Reshaping a nanobody against a DUF296 domain-containing protein

The target, a DUF296 domain-containing protein from Caldisphaera sp.: MKHRIDKNFIIAKLDKDEDLMFQLENLAVLYNINAGIILTGIGMLKNFEVGYFNGSNYDSININERYELVSMHGSITKNEPRLHIHVGLASPKKELIGGHLIRATVDPLVELTILKIDGSFSRVYNPETNLKEFDPVI

The starting nanobody, numbered sequentially rather than by an antibody scheme: QVQLQESGGGLVEAGGSLRLSCLGSGLTEDTPAMGWFRQAPGKEREFVASIDWITGQTNYADSVKGRFTISRDNAKNTVYLQMSSLKPEDTAVYYCAGLDSRGGIVWGQGTQVTVSS

Modelled complex:
């Protein structure tokens, strides 16, 4: 992975066979990101899992083929789950699928930009939704 | 393949100064940001400072702003932490860190800094 920070923007290029979620967590640690917004992500992914929240758990699919990453957005918080990311992925036939990103491997590359915000974002459990919900205040 | 070696720790009186060094070997092209972290006894490892190799942009924890300066020497593959106005609360093992292109964060073995009152 090649990366740098310019003002509050972390700009990264992930290389083939890198673990996308793992490298995003490493960027958050090294740049001290306790509040972040994933502004863009484009490239291609393989060996990925995307989910749909069914009220209790994520119903997910696993795809080993290489898909075009056409959209990637999310938030980074101080506490777990540190990353919350949704993706849009296009098949070789240009059919779009997407959802909650659980894992992915980069192939051949991903270009991404993160906005670092001062302070912290949190995840706070809400028993009504059964989710650790984004909280931009605490 | 990235390997980090810290040096420059020691005992210093409150208000004193130390300079820590981190010598990197192996993969520098894919490790363009490096930083310093510290761990006091019984506490979690905390961020201290980081520097971007390309832009030279620095980032500091609030607790060290104005007292610590991170810098780099790309020709020597070395990152420095200049610590001044040291306080007893700065007592910790100081770790150098960098990103490995394949493995994640690479940590050095640490160097002890002890600030006496």
């Amino acid at each position: 992975m090649k990366h740098r920070i310019d003002k509050n923007f972390i700009i990264a290029k992930l290389d083939k066979d890198e673990d996308l979620m793992f490298q995003l967590e490493n960027l958050a640690v090294l740049y001290n990101i306790n509040a972040g917004i994933i502004l863009t992500g484009i490239g291609m992914l393989k060996n990925f899992e995307v989910g749909y929240f069914n009220g209790s758990n994520y119903d997910s699919i696993n795809i080993n083929e290489r898909y075009e990453l056409v959209s990637m957005h999310g938030s980074i918080t101080k506490n777990e789950p540190r990353l919350h990311i949704h993706v849009g992925l296009a098949s070789p036939k240009k059919e779009l699928i997407g959802g909650h990103l659980i894992r992915a491997t980069v192939d051949p590359l991903v270009e991404l930009t993160i906005l670092k915000i001062d302070g912290s974002f949190s995840r706070v459990y809400n028993p009504e939704t059964n989710l650790k919900e984004f909280d931009p205040v605490i | 393949q990235v390997q980090l070696q810290e040096s420059g720790g020691g005992l210093v009186e409150a208000g004193g100064s130390l300079r820590l060094s981190c010598l990197g070997s192996g993969l520098t092209e894919d490790t363009p940001a490096m930083g310093w972290f510290r761990q006091a006894p019984g506490k979690e490892r905390e961020f201290v400072a980081s520097i971007d190799w390309i832009t030279g942009q620095t980032n500091y924890a609030d607790s060290v702003k104005g007292r610590f300066t991170i810098s780099r020497d790309n020709a020597k593959n070395t990152v420095y932490l200049q610590m001044s106005s040291l306080k007893p609360e700065d007592t910790a093992v100081y770790y150098c860190a960098g990103l490995d292109s394949r493995g994640g964060i690479v940590w050095g073995q640490g160097t002890q800094v002890t600030v006496s009152s």

Every structure and binding effect described here was predicted by computation, and none was measured.

1. S101→G, in the binder's CDR3, was predicted to leave it binding the target much more tightly. The serine had only grazed the target's M1 and E18, whereas the glycine's backbone hydrogen-bonded to Q23, perhaps because the loop could now bend closer. Elsewhere, binder I54, T55 and R102 gained packing against target R4, D6 and E18, respectively, while binder N59 lost its hydrogen bond to target K116. This mutant became the parent sequence, the base for further swaps.

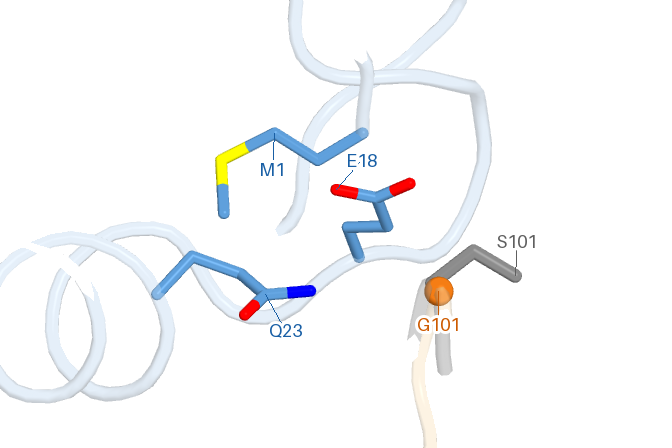
S101→G near target M1, E18 and Q23, with the old side chain in gray, the new one in orange and the target's residues in blue. Each close-up shows one of several predicted models, with close polar atoms joined by dashes; some don't hold up in repeat predictions, and the text doesn't count them.

2. Following D52→N in CDR2, predicted binding was sharply reduced. In the parent sequence, the aspartate lay against the target's R4 and I5 and hydrogen-bonded to both Y31 and the I5 backbone. Asparagine is nearly the same shape, but it is neutral and trades an acceptor oxygen for a donor group, which may have spoiled that network. The mutant could not be placed reliably on the target, and D52 stayed.

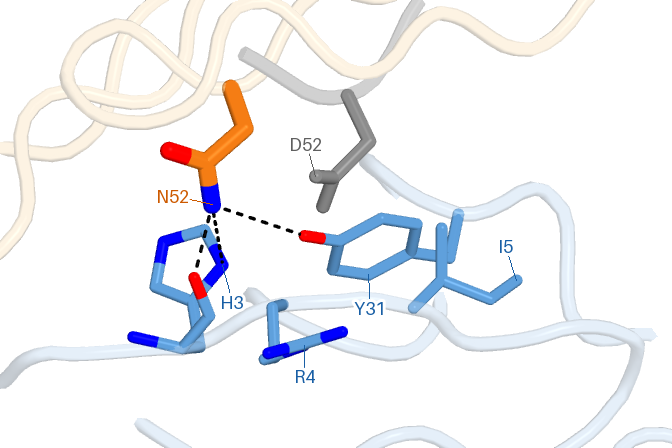
D52→N with target H3, R4, I5 and Y31.

3. D30→E in CDR1, compared with the parent sequence, was predicted to enhance affinity. The aspartate had formed a salt bridge with the target's K2, and the glutamate, one carbon longer, packed against that lysine instead. Giving up a salt bridge is not an obvious way to improve, so the contacts did not fully explain the gain. E30 was carried forward.

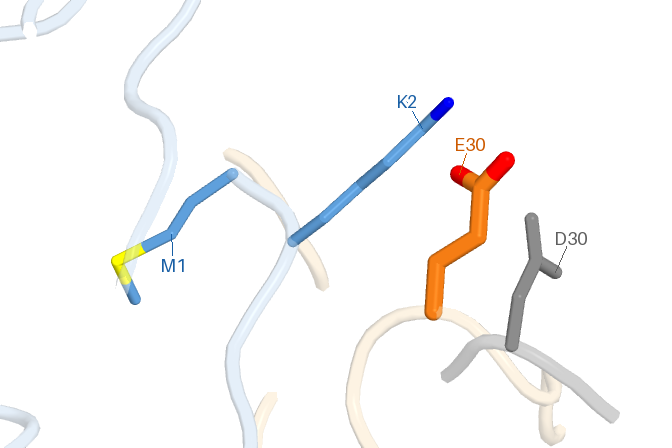
D30→E beside target M1 and K2.

4. Once D52→S was in the sequence, computed affinity was far lower, and no dependable bound arrangement emerged. Serine can hydrogen-bond, but it is short and uncharged, and it probably could not span the target's I5 backbone and Y31 as the carboxylate had. Together with the asparagine mutant, this suggested that polarity alone was not enough here. The swap was dropped.

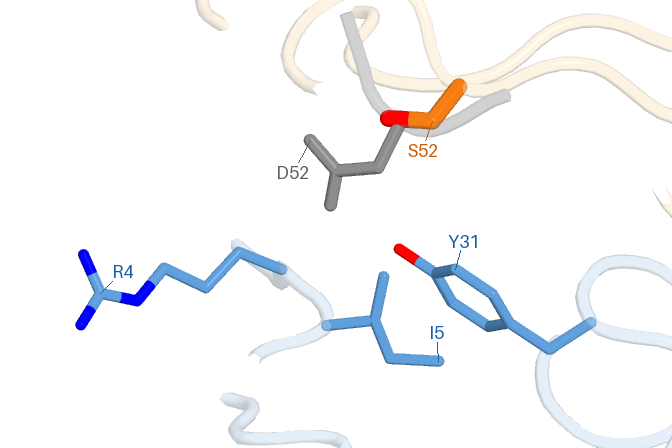
D52→S with target R4, I5 and Y31.

5. What I105→W did to predicted binding was reduce it greatly. This CDR3 isoleucine had rested on N26 and V29 of a target helix. Tryptophan kept V29 and reached target R82, but the binder shifted, losing the packing of its L99 on target H3 and the bond from its G101 to target Q23. The large ring apparently did not fit without displacing the loop, and the parent sequence kept I105.

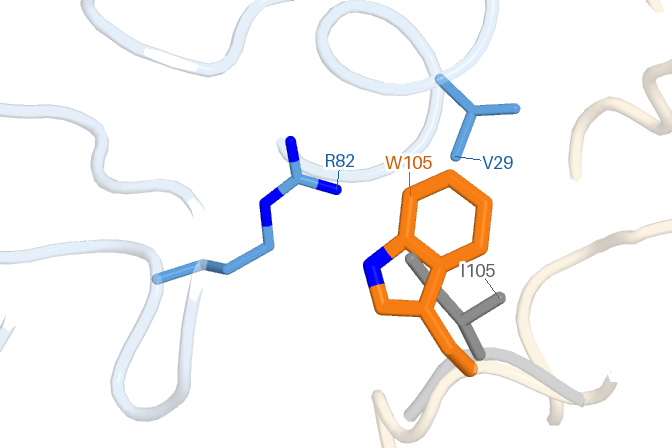
I105→W with target V29 and R82, the old binder laid onto the new pose.

6. The bottom line on L99→S, also in CDR3, was much poorer predicted binding. Leucine had packed among the target's M1, H3, N26 and L30, and serine offered only a hydrogen bond to H3. Binder G103 gained a backbone bond to target N26, but G101 lost its own to Q23. The new polar contacts seemed a poor substitute for a hydrophobic side chain filling that space, so leucine remained.

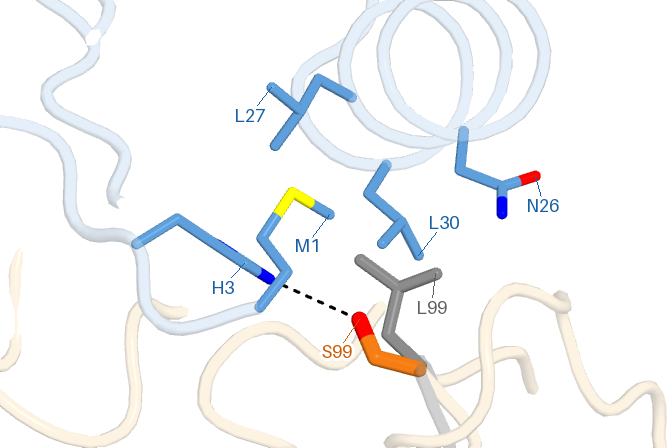
L99→S among target M1, H3, N26, L27 and L30.

7. R102→W, in the same loop, probably left the binder holding the target far less tightly, by the computed comparison. Arginine had hydrogen-bonded to the backbone of target K16 and lain against E18, in an acidic stretch that suits a long, flexible, positive side chain. A rigid, neutral ring presumably could not serve the same way, although the mutant's placement was too uncertain to show this. R102 was retained.

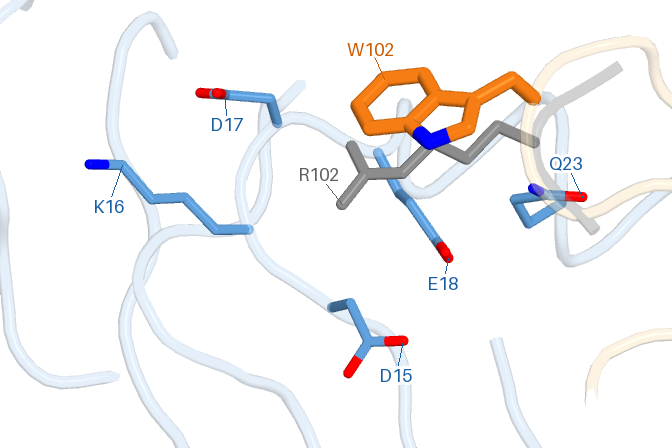
R102→W near target D15, K16, D17, E18 and Q23.

8. Following L99→D, modelled binding fell steeply, and the binder found no convincing position on the target. The swap put a charge where leucine had sat against target M1, H3, N26 and L30. Burying a carboxylate is costly, and, like serine, aspartate lacked leucine's hydrophobic bulk, the likely common cause of both losses. The parent sequence was unchanged.

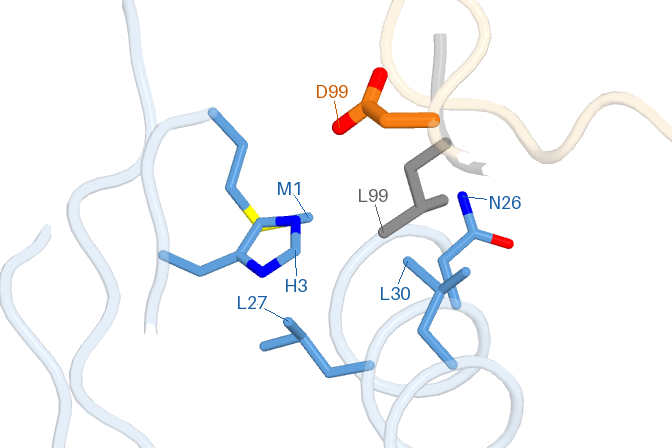
L99→D among target M1, H3, N26, L27 and L30.

9. T55→M in CDR2 was predicted to reduce affinity markedly relative to the parent sequence. Threonine had packed on the target's R4 and hydrogen-bonded to the I5 backbone. Methionine, longer and without a hydroxyl, merely brushed R4, I5 and D6, and binder D52 also lost its bond to target Y31. A short polar side chain seemed to suit this stretch of target strand better, and T55 stayed.

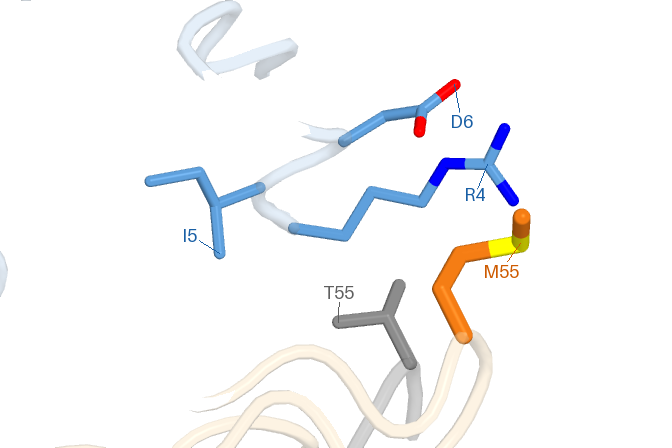
T55→M alongside target R4, I5 and D6.

10. Once G101→S had restored the original CDR3 residue, expected affinity was much lower. The backbone hydrogen bond to target Q23 disappeared, and serine made only glancing contact with M1, E18 and Q23. This mirrored the first mutant, now with E30 present in the binder, and supported the idea that the loop needed glycine's small size or flexibility. Glycine was kept.

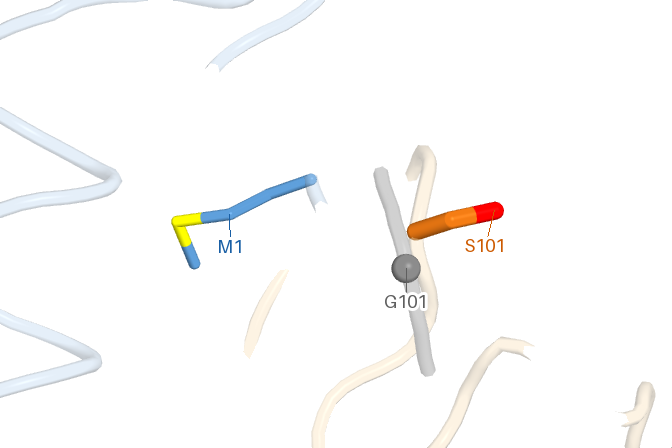
G101→S near target M1.

11. What G104→L did to computed binding was weaken it severely. This CDR3 glycine had scarcely touched the target's F22 and N26, which might look like room for a hydrophobic side chain. Yet the leucine mutant had no well-defined binding position. Leucine may have crowded the helix or prevented a backbone conformation that glycine allowed, and it was not adopted.

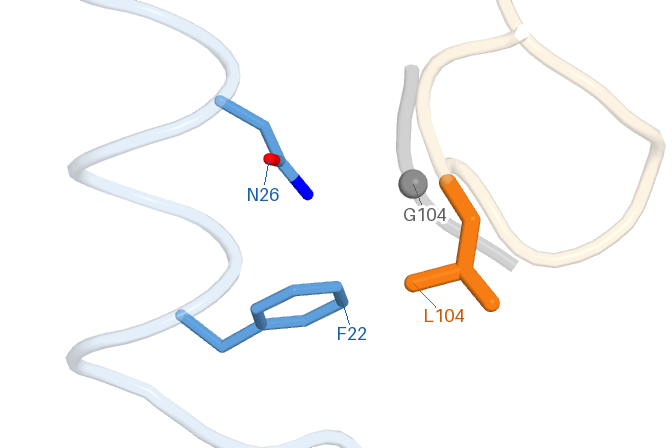
G104→L with target F22 and N26, the mutant laid onto the earlier design's pose.

12. The bottom line on M34→I in CDR1 was poorer predicted binding. Methionine had only a light touch on target L30, and isoleucine made no consistent target contact, although binder E29 and E30 gained packing on target K2 and M1. These changes did not clearly account for the decline. Position 34 usually points into a nanobody's core, so the effect may have been indirect. M34 remained.

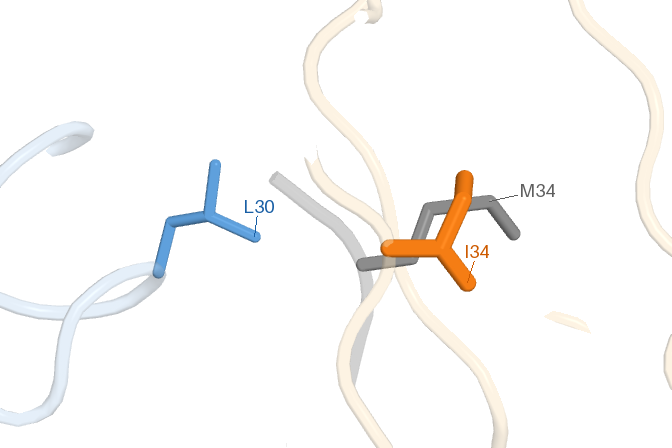
M34→I near target L30.

13. P32→N in CDR1 was predicted to leave the binder gripping the target more tightly. Proline had simply packed on the target's H3, while asparagine kept that packing and added a hydrogen bond to the H3 backbone. Binder E29 gained packing on target K2, and binder E30 gained packing on M1 and a backbone bond to H3. Replacing the rigid proline plausibly let the loop settle along the target's N-terminal strand. This mutant became the parent sequence.

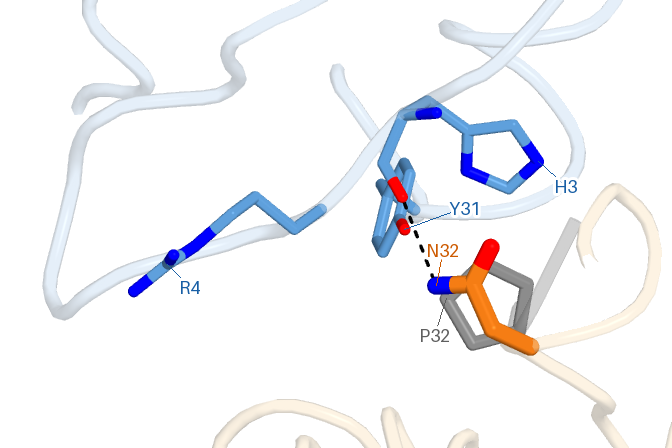
P32→N with target H3, R4 and Y31.

14. Following D52→F, predicted binding was greatly reduced, with no trustworthy placement of the binder. A phenyl ring could supply neither of the aspartate's hydrogen bonds, to the target's I5 backbone and Y31, and it needed more room. Since an amide and a small hydroxyl had also fared badly, the carboxylate itself appeared to matter more than size alone. D52 again stayed.

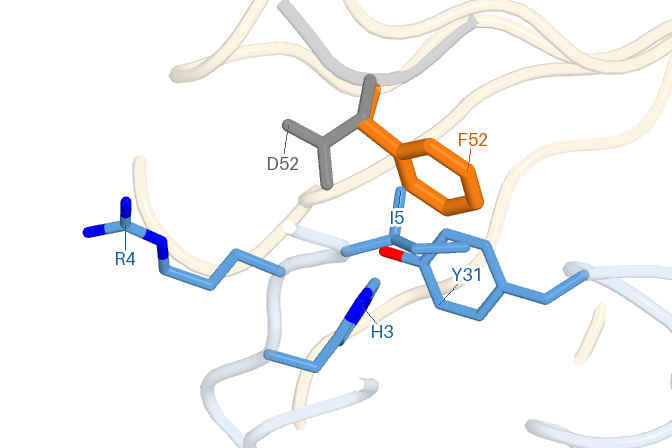
D52→F with target H3, R4, I5 and Y31, the mutant laid onto the earlier design's pose.

15. A33→L in CDR1, set against the parent sequence, was predicted to reduce affinity. Alanine had packed on the target's L30 and Y31, and leucine touched the same residues without gaining a partner. The contacts alone did not explain the loss, though leucine may have been too long to sit comfortably against the helix. The swap was set aside.

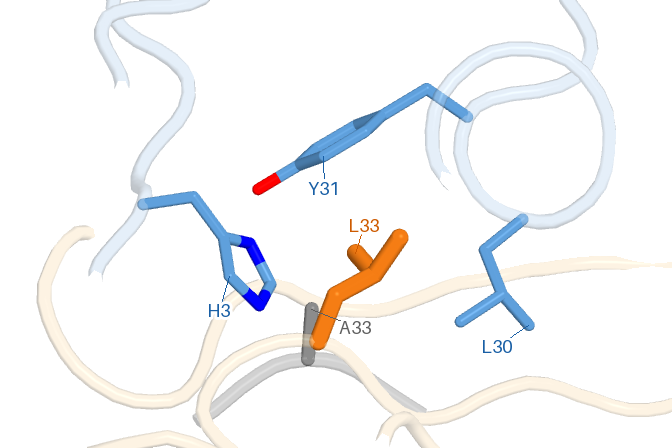
A33→L facing target H3, L30 and Y31.

16. Once A33→T was in place, modelled affinity was lower. Threonine retained the packing on target L30 and Y31 and hydrogen-bonded to Y31, but binder D52 lost its own bond to that tyrosine. The new hydroxyl may have competed with the aspartate, while also bringing polarity to a largely hydrophobic spot. The parent sequence kept its alanine.

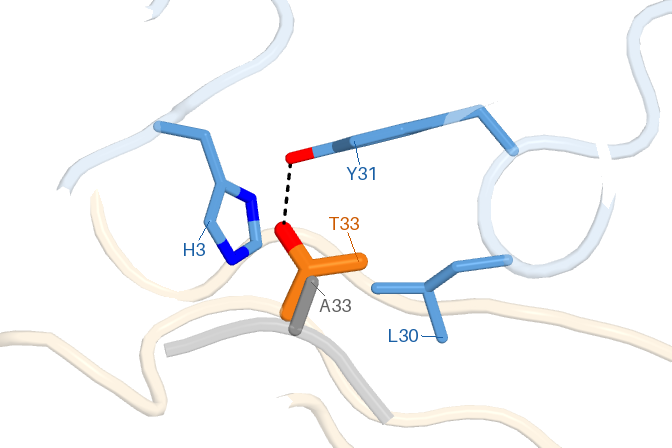
A33→T facing target H3, L30 and Y31.

17. What A33→V did to predicted binding was improve it. Valine packed on target H3 as well as L30 and Y31, and its backbone hydrogen-bonded to H3, while binder E30 lost its backbone bond there. Binder F37 and I105 gained packing on target L30, and binder S50 bonded to the L30 backbone. Valine is shorter than leucine and has threonine's shape without the hydroxyl, so compact, nonpolar bulk seemed to be what fitted. V33 joined the parent sequence.

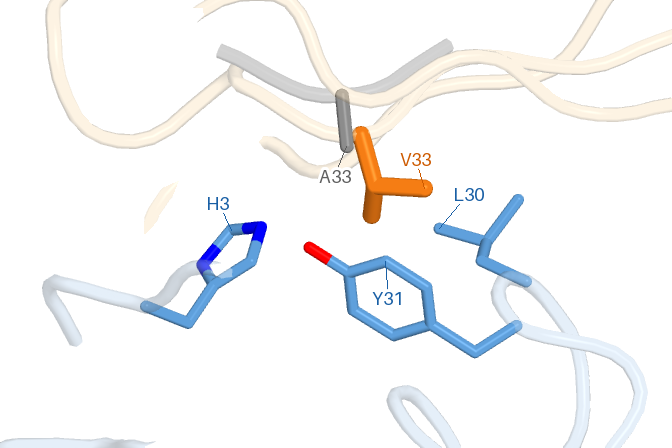
A33→V facing target H3, L30 and Y31.

18. The bottom line on N59→Y, at the end of CDR2, was far poorer predicted binding. Asparagine was by then only skimming the target's Y31 and K116, so little direct contact was at stake. The tyrosine mutant nevertheless could not be positioned with confidence. Crowding by the ring was possible, but the contacts did not establish a cause. N59 was kept.

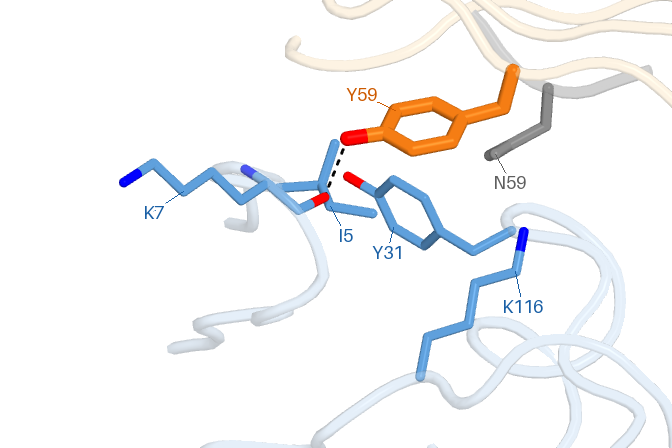
N59→Y near target I5, K7, Y31 and K116.

The best design overall came from mutant 17 and carried S101→G, D30→E, P32→N and A33→V. It was predicted to bind far better than the starting nanobody, with a confidently modelled interface.

Its sequence: QVQLQESGGGLVEAGGSLRLSCLGSGLTEETNVMGWFRQAPGKEREFVASIDWITGQTNYADSVKGRFTISRDNAKNTVYLQMSSLKPEDTAVYYCAGLDGRGGIVWGQGTQVTVSS

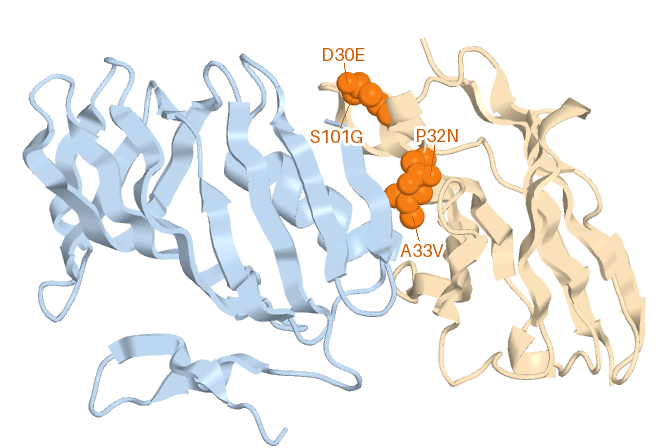
The whole final complex, with the target in pale blue, the binder in pale orange and the side chains that differ from the start as orange spheres.

Taken together, the predictions favored a binder that hydrogen-bonded along the target's N-terminal segment and packed against the neighboring helix. Along that segment, they favored aspartate at binder position 52, bonding to the target's I5 backbone and Y31, threonine at 55, also bonding to the I5 backbone, and asparagine at 32, bonding to the H3 backbone. Glutamate was preferred to aspartate at 30, where it finally bonded to target M1 despite lying near the like charges of D15 and E18. Binder E29 formed a salt bridge with target K2, and Q57 bonded to the K7 backbone, but neither position was varied.

Against the helix, around target N26, V29, L30 and Y31, the predictions favored moderately sized hydrophobic side chains: valine at binder position 33, leucine at 99 and isoleucine at 105, with the untested framework residue F37 alongside. In CDR3 they also favored glycine at 101, whose backbone reached target Q23, glycine at 104, and arginine at 102 beside target E18.

They disfavored every replacement tried for binder D52, polar or charged residues at 99, leucine or threonine at 33, isoleucine at 34, serine at 101, and bulky substitutes at 55, 59, 102, 104 and 105. Even where the binder made little contact, a larger side chain was not predicted to help.